# Shaping a minibinder for a Kocuria SRPBCC protein

The target is an SRPBCC family protein from Kocuria: MDMTVTRTGPARPADVWAHYEQLDLWSTWAPHLTRVRSDVRTLRPGAEGTVTAVGLIPVPFWVLTVQPSLWRWSWRVRLGPVALLLEHDVAPAAGGGCRAGITVHGPAPVLLAYRPLMSWALRRLVRVTTPG

The starting minibinder has 93 residues: NLLEFVLKVYAKFLAFIDYLLDKADSKDIPDKEELKEGIEQFEAQFEDFEYIFKKYSNEEEDEEFAERFIKRMKKLVRTFVEDFLEEEEEEKQ

Predicted complex (target, then binder):
């Protein structure tokens, strides 16, 4: 099953992209992701790591593609026996600000259970300011 | 079992997140007292789930995980509410 969640907001598209690129910033807009451990600090194809959910549940991940000039990237995560493929995009929104989208591929029950957290995280993400 | 416990707690958490999303999207912002009562109700439900799980569990490691999981979920609920209220304060500026 494929599921897409999209949000618009006042953030500059480049600031949204910076919050994807800098792994240490993930917990600032996705509060259910409490820790990121990775072999990289900046998002790169082939990067690997573990995101800790709610401070307790390790979720291994593998970054697949990163296209900075298009503000697109994709990665795979594993939650027990379940593998999810996530595709991210950022674009300028008509009238100003940004649009950010996540498309997730996986089993329907898992996607439906994750949808509220993705929606909340995207709502936060499209309101971010310039890092630093 | 532990998985069933985790799923029950997560289902209640999802309902709370959906509630907050609906309020944020509709601009129908509950006052602080309404949110406080909601948090207290969720925390009580989480504590009930923990109590029941520990009462029928025979595994100390599972009970310790359940305690930590409930503690983390309570903290997460409060974080979501704090984020929600902070955003409303900024919009008033």
């Amino acid at each position: 099953m494929d599921m897409t969640v999209t949000r618009t907001g006042p953030a500059r598209p480049a600031d949204v992209w910076a919050h994807y690129e800098q792994l240490d910033l993930w917990s600032t807009w996705a509060p259910h992701l409490t820790r990121v451990r990775s072999d990289v600090r900046t998002l790169r194809p082939g990067a690997e790591g573990t995101v800790t959910a709610v401070g307790l549940i390790p979720v291994p991940f593998w970054v697949l593609t990163v296209q900075p000039s298009l503000w697109r990237w994709s990665w795979r995560v594993r939650l027990g026996p379940v593998a999810l493929l996530l595709e991210h995009d950022v674009a300028p929104a008509a009238g100003g600000g940004c649009r950010a989208g996540i498309t997730v591929h996986g089993p329907a029950p898992v996607l439906l259970a994750y949808r509220p957290l993705m929606s909340w995280a995207l709502r936060r993400l499209v309101r971010v300011t310039t890092p630093g | 079992n532990l998985l069933e416990f985790v799923l029950k707690v997560y289902a209640k958490f999802l309902a709370f997140i959906d509630y907050l999303l609906d309020k944020a999207d509709s601009k129908d912002i509950p006052d602080k007292e309404e949110l406080k009562e909601g948090i207290e109700q969720f925390e009580a439900q989480f504590e009930d789930f923990e109590y029941i799980f520990k009462k029928y569990s025979n595994e100390e490691e599972d009970e310790e995980f359940a305690e930590r999981f409930i503690k983390r979920m309570k903290k997460l609920v409060r974080t979501f509410v704090e984020d929600f209220l902070e955003e409303e304060e900024e919009e008033k500026q």

However plausible, all structures and binding effects here are predictions, not measurements.

## The helices facing target Pro116 and Trp120

What happens when binder Phe13, in helix 1, changes to Tyr? Predicted binding is weaker than for the starting design, which remains the baseline. Phe13 rests against target Leu117, whereas Tyr finds no lasting partner, and binder Tyr10 loses its hydrogen bond to the backbone of target Ala113. The added hydroxyl may suit this greasy patch poorly.

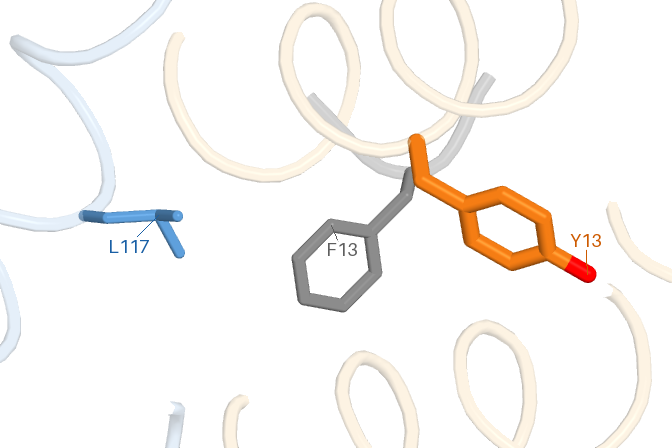
Phe13 to Tyr beside target Leu117, with the old side chain gray, the new one orange and the target's residues blue. These views use one predicted model apiece and draw its polar contacts as dashes; the text follows the consensus of the predictions, so the two can differ.

How does the binder fare with Leu14 to Phe, Leu20 to Ala, Asp25 to Glu and Phe80 to Ser? Computed binding goes down sharply, and no reliable pose emerges. In the baseline, Leu14 meets target Ala113 and Pro116, Asp25 pairs with target Arg7, and Leu20 joins Phe80 of helix 3 against target Trp120. Shrinking those last two plausibly removes hydrophobic cover, though no change is isolated.

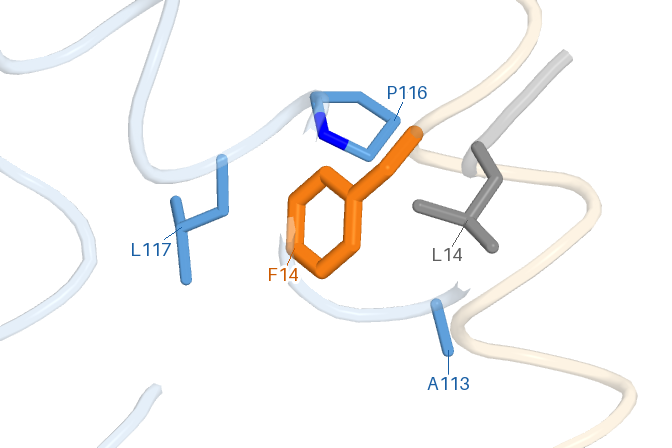
Leu14 to Phe near target Ala113, Pro116 and Leu117.

What about Ile17 to Tyr, Gln41 to Asp and Arg72 to Ala, one in each binder helix? The modelled interaction gets stronger, and this becomes the baseline. Tyr17 keeps the contact with target Pro116 and adds a hydrogen bond to its backbone, which an Ile side chain cannot make. Ala72 retains target Val54 but loses Leu56, while position 41 has no steady contact either way.

The binder also shifts: its Phe13 and Leu76 reach target Trp120, and its Arg68 bonds to the backbone of target Gly55, while its Asp18, Leu20 and Leu21 lose contacts. Credit belongs to the set as a whole.

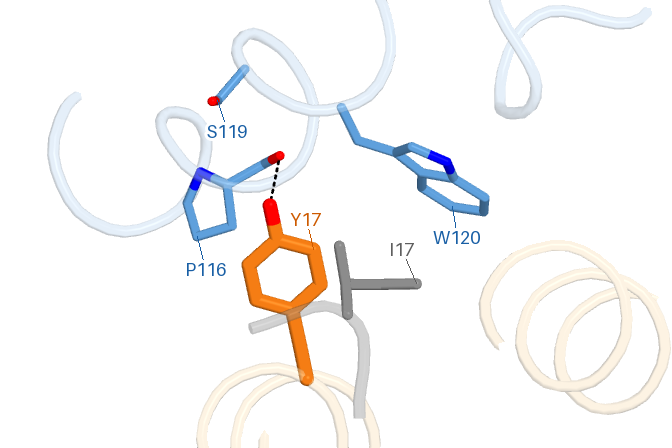
Ile17 to Tyr with target Pro116, Ser119 and Trp120.

Where do Tyr10 to Ile, Phe80 to Tyr and Glu87 to Leu take the binder? They are predicted to be very harmful, leaving its placement uncertain. Ile cannot reproduce the hydrogen bond to target Ala113, Leu cannot keep the salt bridge to target Arg123, and Tyr adds polarity beside target Trp120. Any of these could contribute.

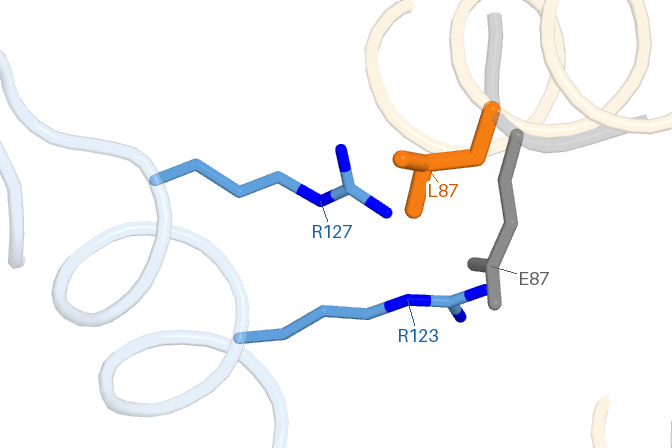
Glu87 to Leu near target Arg123 and Arg127.

## Along binder helix 3

Does changing binder Glu90 to Ala matter? It is predicted to be harmless but brings no gain, so Glu stays. The salt bridge to target Arg127 disappears, suggesting that this pair near the helix end contributes little.

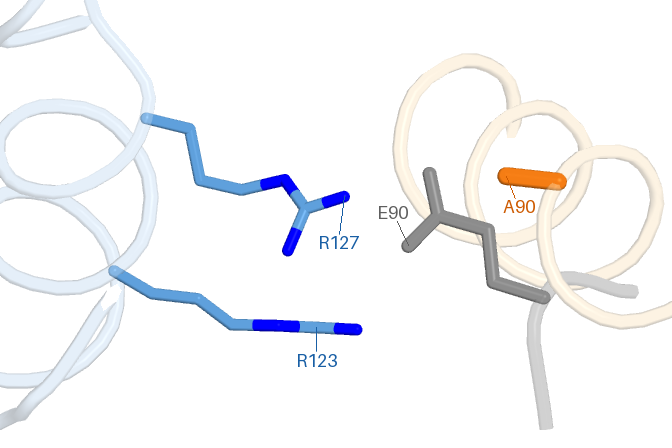
Glu90 to Ala with target Arg123 and Arg127.

What follows from Arg68 to Phe, Leu76 to Glu and Phe80 to Val in the same helix? Predicted binding is much weaker, with no dependable pose. Phe lacks the donor that bonded to target Gly55. Glu puts a charge where Leu touched target Pro31 and Trp120, and Val offers that tryptophan less surface. Burying an unpaired charge is one likely cost.

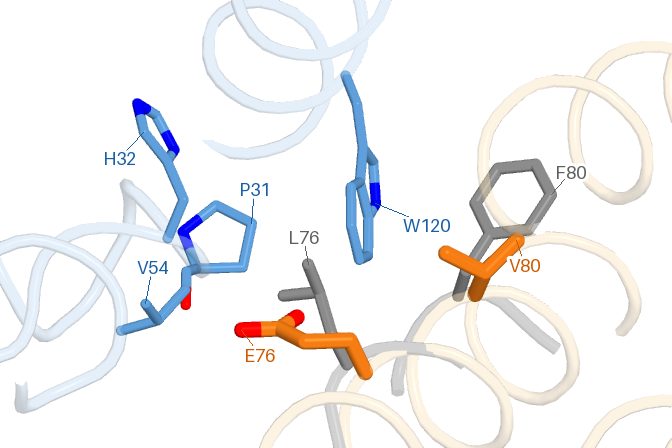
Leu76 to Glu and Phe80 to Val, overlaid on the baseline pose, with target Pro31, His32, Val54 and Trp120.

How does the binder respond to Leu14 to Phe, Ala72 to Met and Met73 to Leu? The variant is far inferior by the score and cannot be placed reliably. In the baseline, Leu14 lies against target Pro116, and Ala72 against target Val54, which binder Met73 only grazes. The larger side chains at 14 and 72 may crowd the interface.

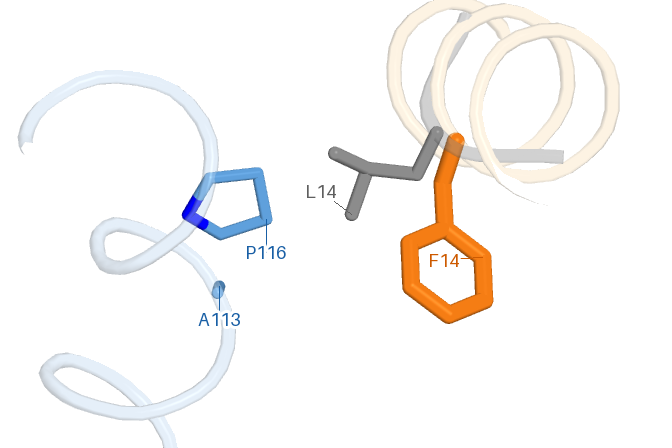
Leu14 to Phe, overlaid on the baseline pose, with target Ala113 and Pro116.

What if the binder takes Arg68 to Asn, Ala72 to Asn and Leu76 to Ile? Computed binding goes down. Asn72 gains a hydrogen bond to the backbone of target Val54, but Asn68 loses the one to target Gly55, and Ile76 trades target Pro31 for Val54. In helix 1, Phe13 leaves target Trp120 and Tyr17 loses its hydrogen bond. The losses seem to outweigh the gains.

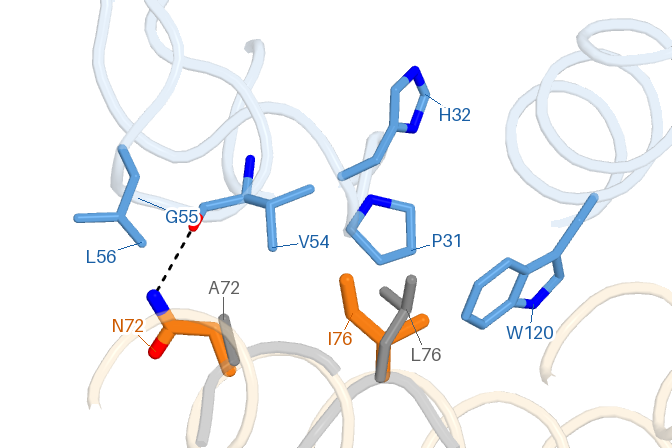
Leu76 to Ile and Ala72 to Asn among target Pro31, Val54, Gly55, Leu56 and Trp120.

And the binder changes Ala72 to Arg, Asp83 to Asn and Glu87 to Asp? The modelled interaction gets far weaker, and the pose is unresolved. Baseline Asp83 hydrogen-bonds to target Trp120 and forms a salt bridge with target Arg124, which neutral Asn cannot keep. The shorter Asp87 may struggle to reach target Arg123, and the original Arg72 may no longer fit beside target Val54.

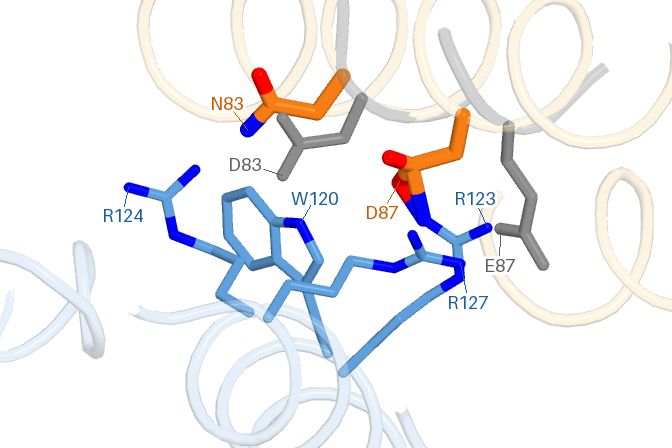
Asp83 to Asn and Glu87 to Asp with target Trp120, Arg123, Arg124 and Arg127.

## The target's helical face, from Ala113 to Arg127

What do Tyr10 to Leu, Ala72 to Gly and Glu90 to Leu do to the binder? Together they are predicted to be severely harmful, with no convincing pose. Losing the bridge to target Arg127 was tolerated before, so suspicion falls more on removing the hydrogen bond to target Ala113, or on putting helix-loosening glycine opposite target Val54.

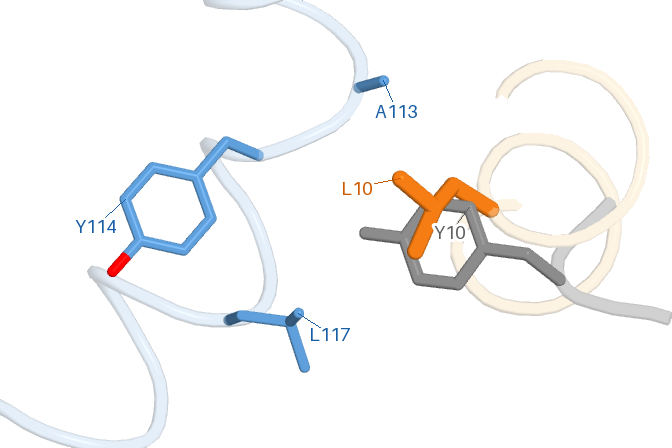
Tyr10 to Leu beside target Ala113, Tyr114 and Leu117.

How about a binder with Phe13 to Tyr, Phe65 to Leu, Phe80 to Tyr and Asp83 to Gly? Computed binding drops steeply, and no trustworthy complex results. Binder Phe13, Phe80 and Asp83 all meet target Trp120 in the baseline, while Phe65 covers target Leu56. Disturbing so much around the tryptophan is a plausible cause.

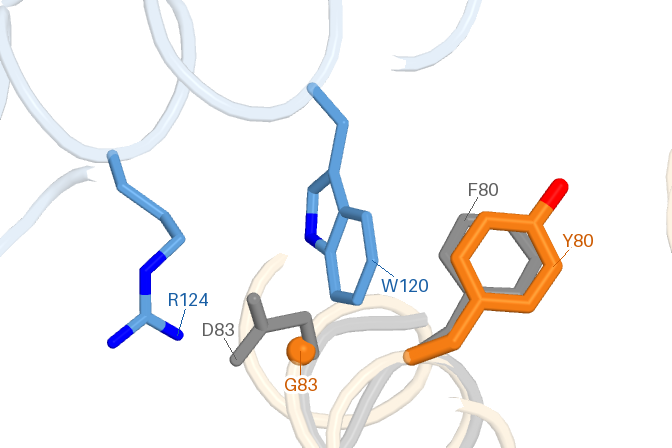
Phe80 to Tyr and Asp83 to Gly, overlaid on the baseline pose, with target Trp120 and Arg124.

What comes of Phe80 to Met, Glu87 to Met and Glu90 to Lys in binder helix 3? The design is inferior by the score. Met80 still touches target Trp120 and Met87 still touches target Arg123, but the salt bridges to target Arg123 and Arg127 go, as does the hydrogen bond from binder Tyr17. Packing alone apparently cannot replace these polar links.

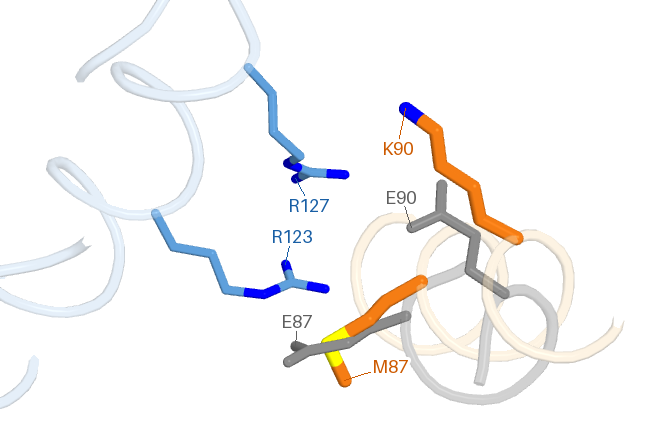
Glu87 to Met and Glu90 to Lys near target Arg123 and Arg127.

What does binder Tyr10 to Ala do alone? Predicted binding is much weaker, and the pose becomes uncertain. Ala removes both the ring lying against target Ala113 and Leu117 and the hydroxyl bonded to the Ala113 backbone. This points to Tyr10 as an anchor, and could explain the earlier sets that replaced it.

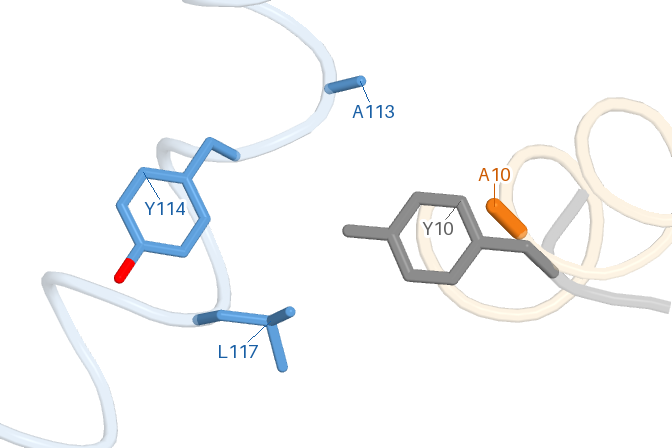
Tyr10 to Ala with target Ala113, Tyr114 and Leu117.

## Around target Arg123 and Trp120

What happens with Leu21 to Glu in binder helix 1? The change is predicted to be helpful and joins the baseline. Leu21 has had no steady partner since the pose shifted, whereas Glu forms a salt bridge with target Arg123. Matching that positive charge appears to outweigh losing the hydrogen bond from binder Arg68 to target Gly55.

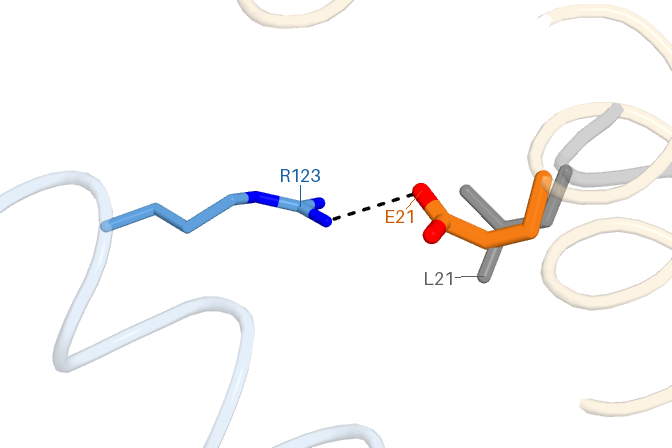
Leu21 to Glu beside target Arg123.

How do the binder changes Ala24 to Arg, Met73 to Phe and Glu87 to Leu compare? The modelled interaction gets weaker. Phe73 makes fuller contact with target Val54, but Leu87 exchanges the salt bridge to target Arg123 for packing against it and Arg127. Binder position 24, previously out of contact, now holds a positive charge near Arg123, probably repelling it.

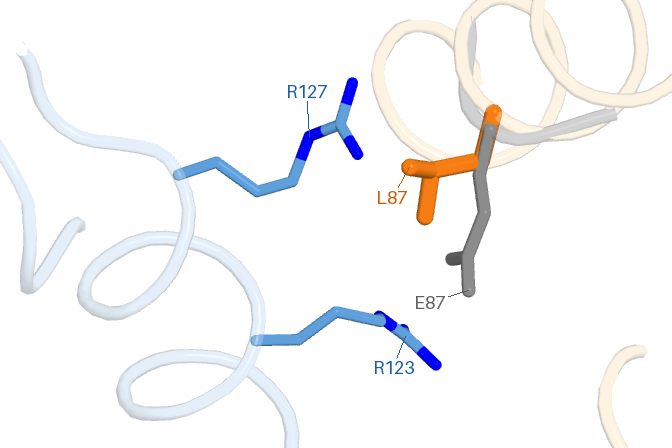
Glu87 to Leu with target Arg123 and Arg127.

Does Thr79 to Gln, in binder helix 3, make a difference? Computed binding is essentially unchanged, and the baseline stays. Both side chains lie against target Trp120, although with Gln, binder Asp83 loses its packing against target Arg124.

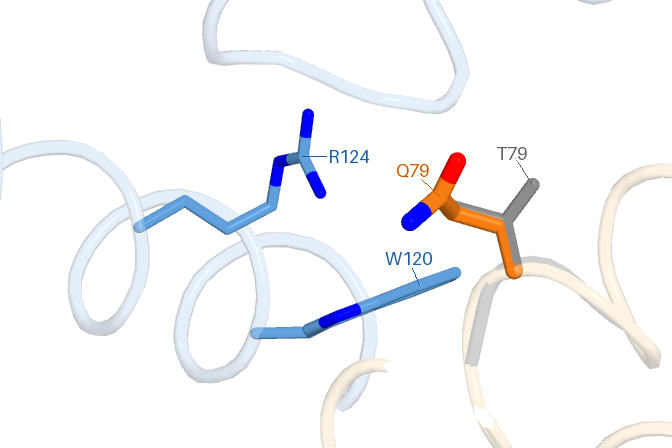
Thr79 to Gln near target Trp120 and Arg124.

What if the binder combines Thr79 to Gln with Asp18 to Tyr, Val81 to Ala and Phe84 to Trp? Predicted binding is stronger, and all four changes are kept. Tyr18 reaches target Pro116, which Asp no longer did, although binder Tyr17 loses its hydrogen bond. Gln79 stays on target Trp120, Trp84 merely brushes target Arg123, and position 81 has no steady contact. Aromatic rings pack well against proline, making Tyr18 a plausible contributor, but no trial isolates it.

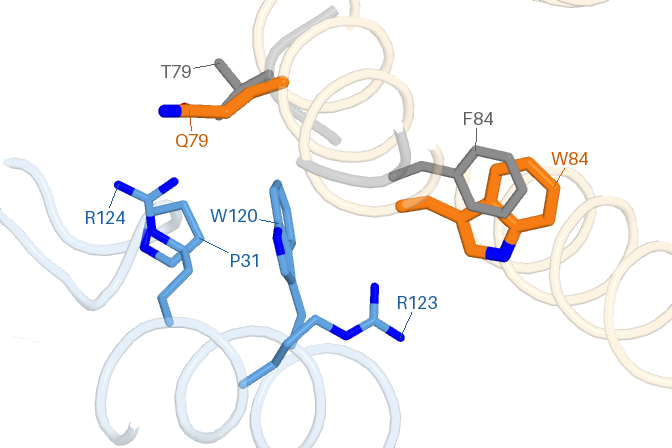
Thr79 to Gln and Phe84 to Trp with target Pro31, Trp120, Arg123 and Arg124.

## The whole interface

That design is the best overall, far superior to the start by the score, with a confidently predicted interface. It carries Ile17 to Tyr, Asp18 to Tyr, Leu21 to Glu, Gln41 to Asp, Arg72 to Ala, Thr79 to Gln, Val81 to Ala and Phe84 to Trp.

Its sequence is: NLLEFVLKVYAKFLAFYYYLEDKADSKDIPDKEELKEGIEDFEAQFEDFEYIFKKYSNEEEDEEFAERFIKAMKKLVRQFAEDWLEEEEEEKQ

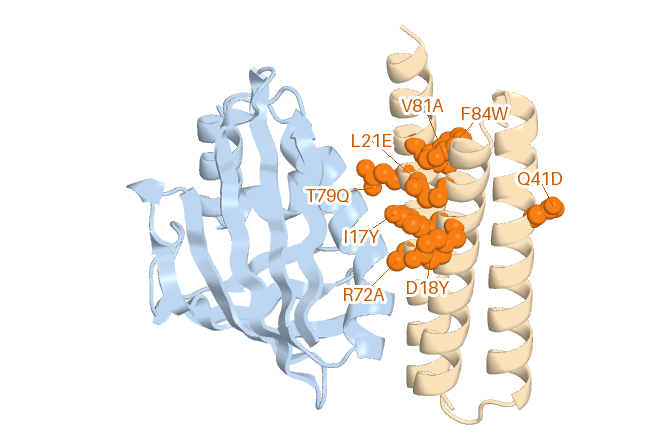
The final complex, with the target pale blue, the binder pale orange and side chains that differ from the start as orange spheres.

In binder helix 1, the predictions favor Tyr10 bonded to the backbone of target Ala113, Phe13 against target Leu117 and Trp120, and Leu14, Tyr17 and Tyr18 around target Pro116. In helix 3, they favor hydrophobic Leu76 and Phe80 on target Trp120, with Phe65, Arg68, Phe69 and a small Ala72 along the target loop from Val54 to Leu56, though this rests on contacts and combined changes.

The target's arginines appear to want acidic partners: binder Glu21 and Glu87 for Arg123, and binder Asp83 for Arg124, while binder Glu90 seems optional. The predictions argue against removing the binder's Tyr10, adding a hydroxyl at 13, stripping hydrophobic cover from target Trp120, or placing positive charge beside target Arg123.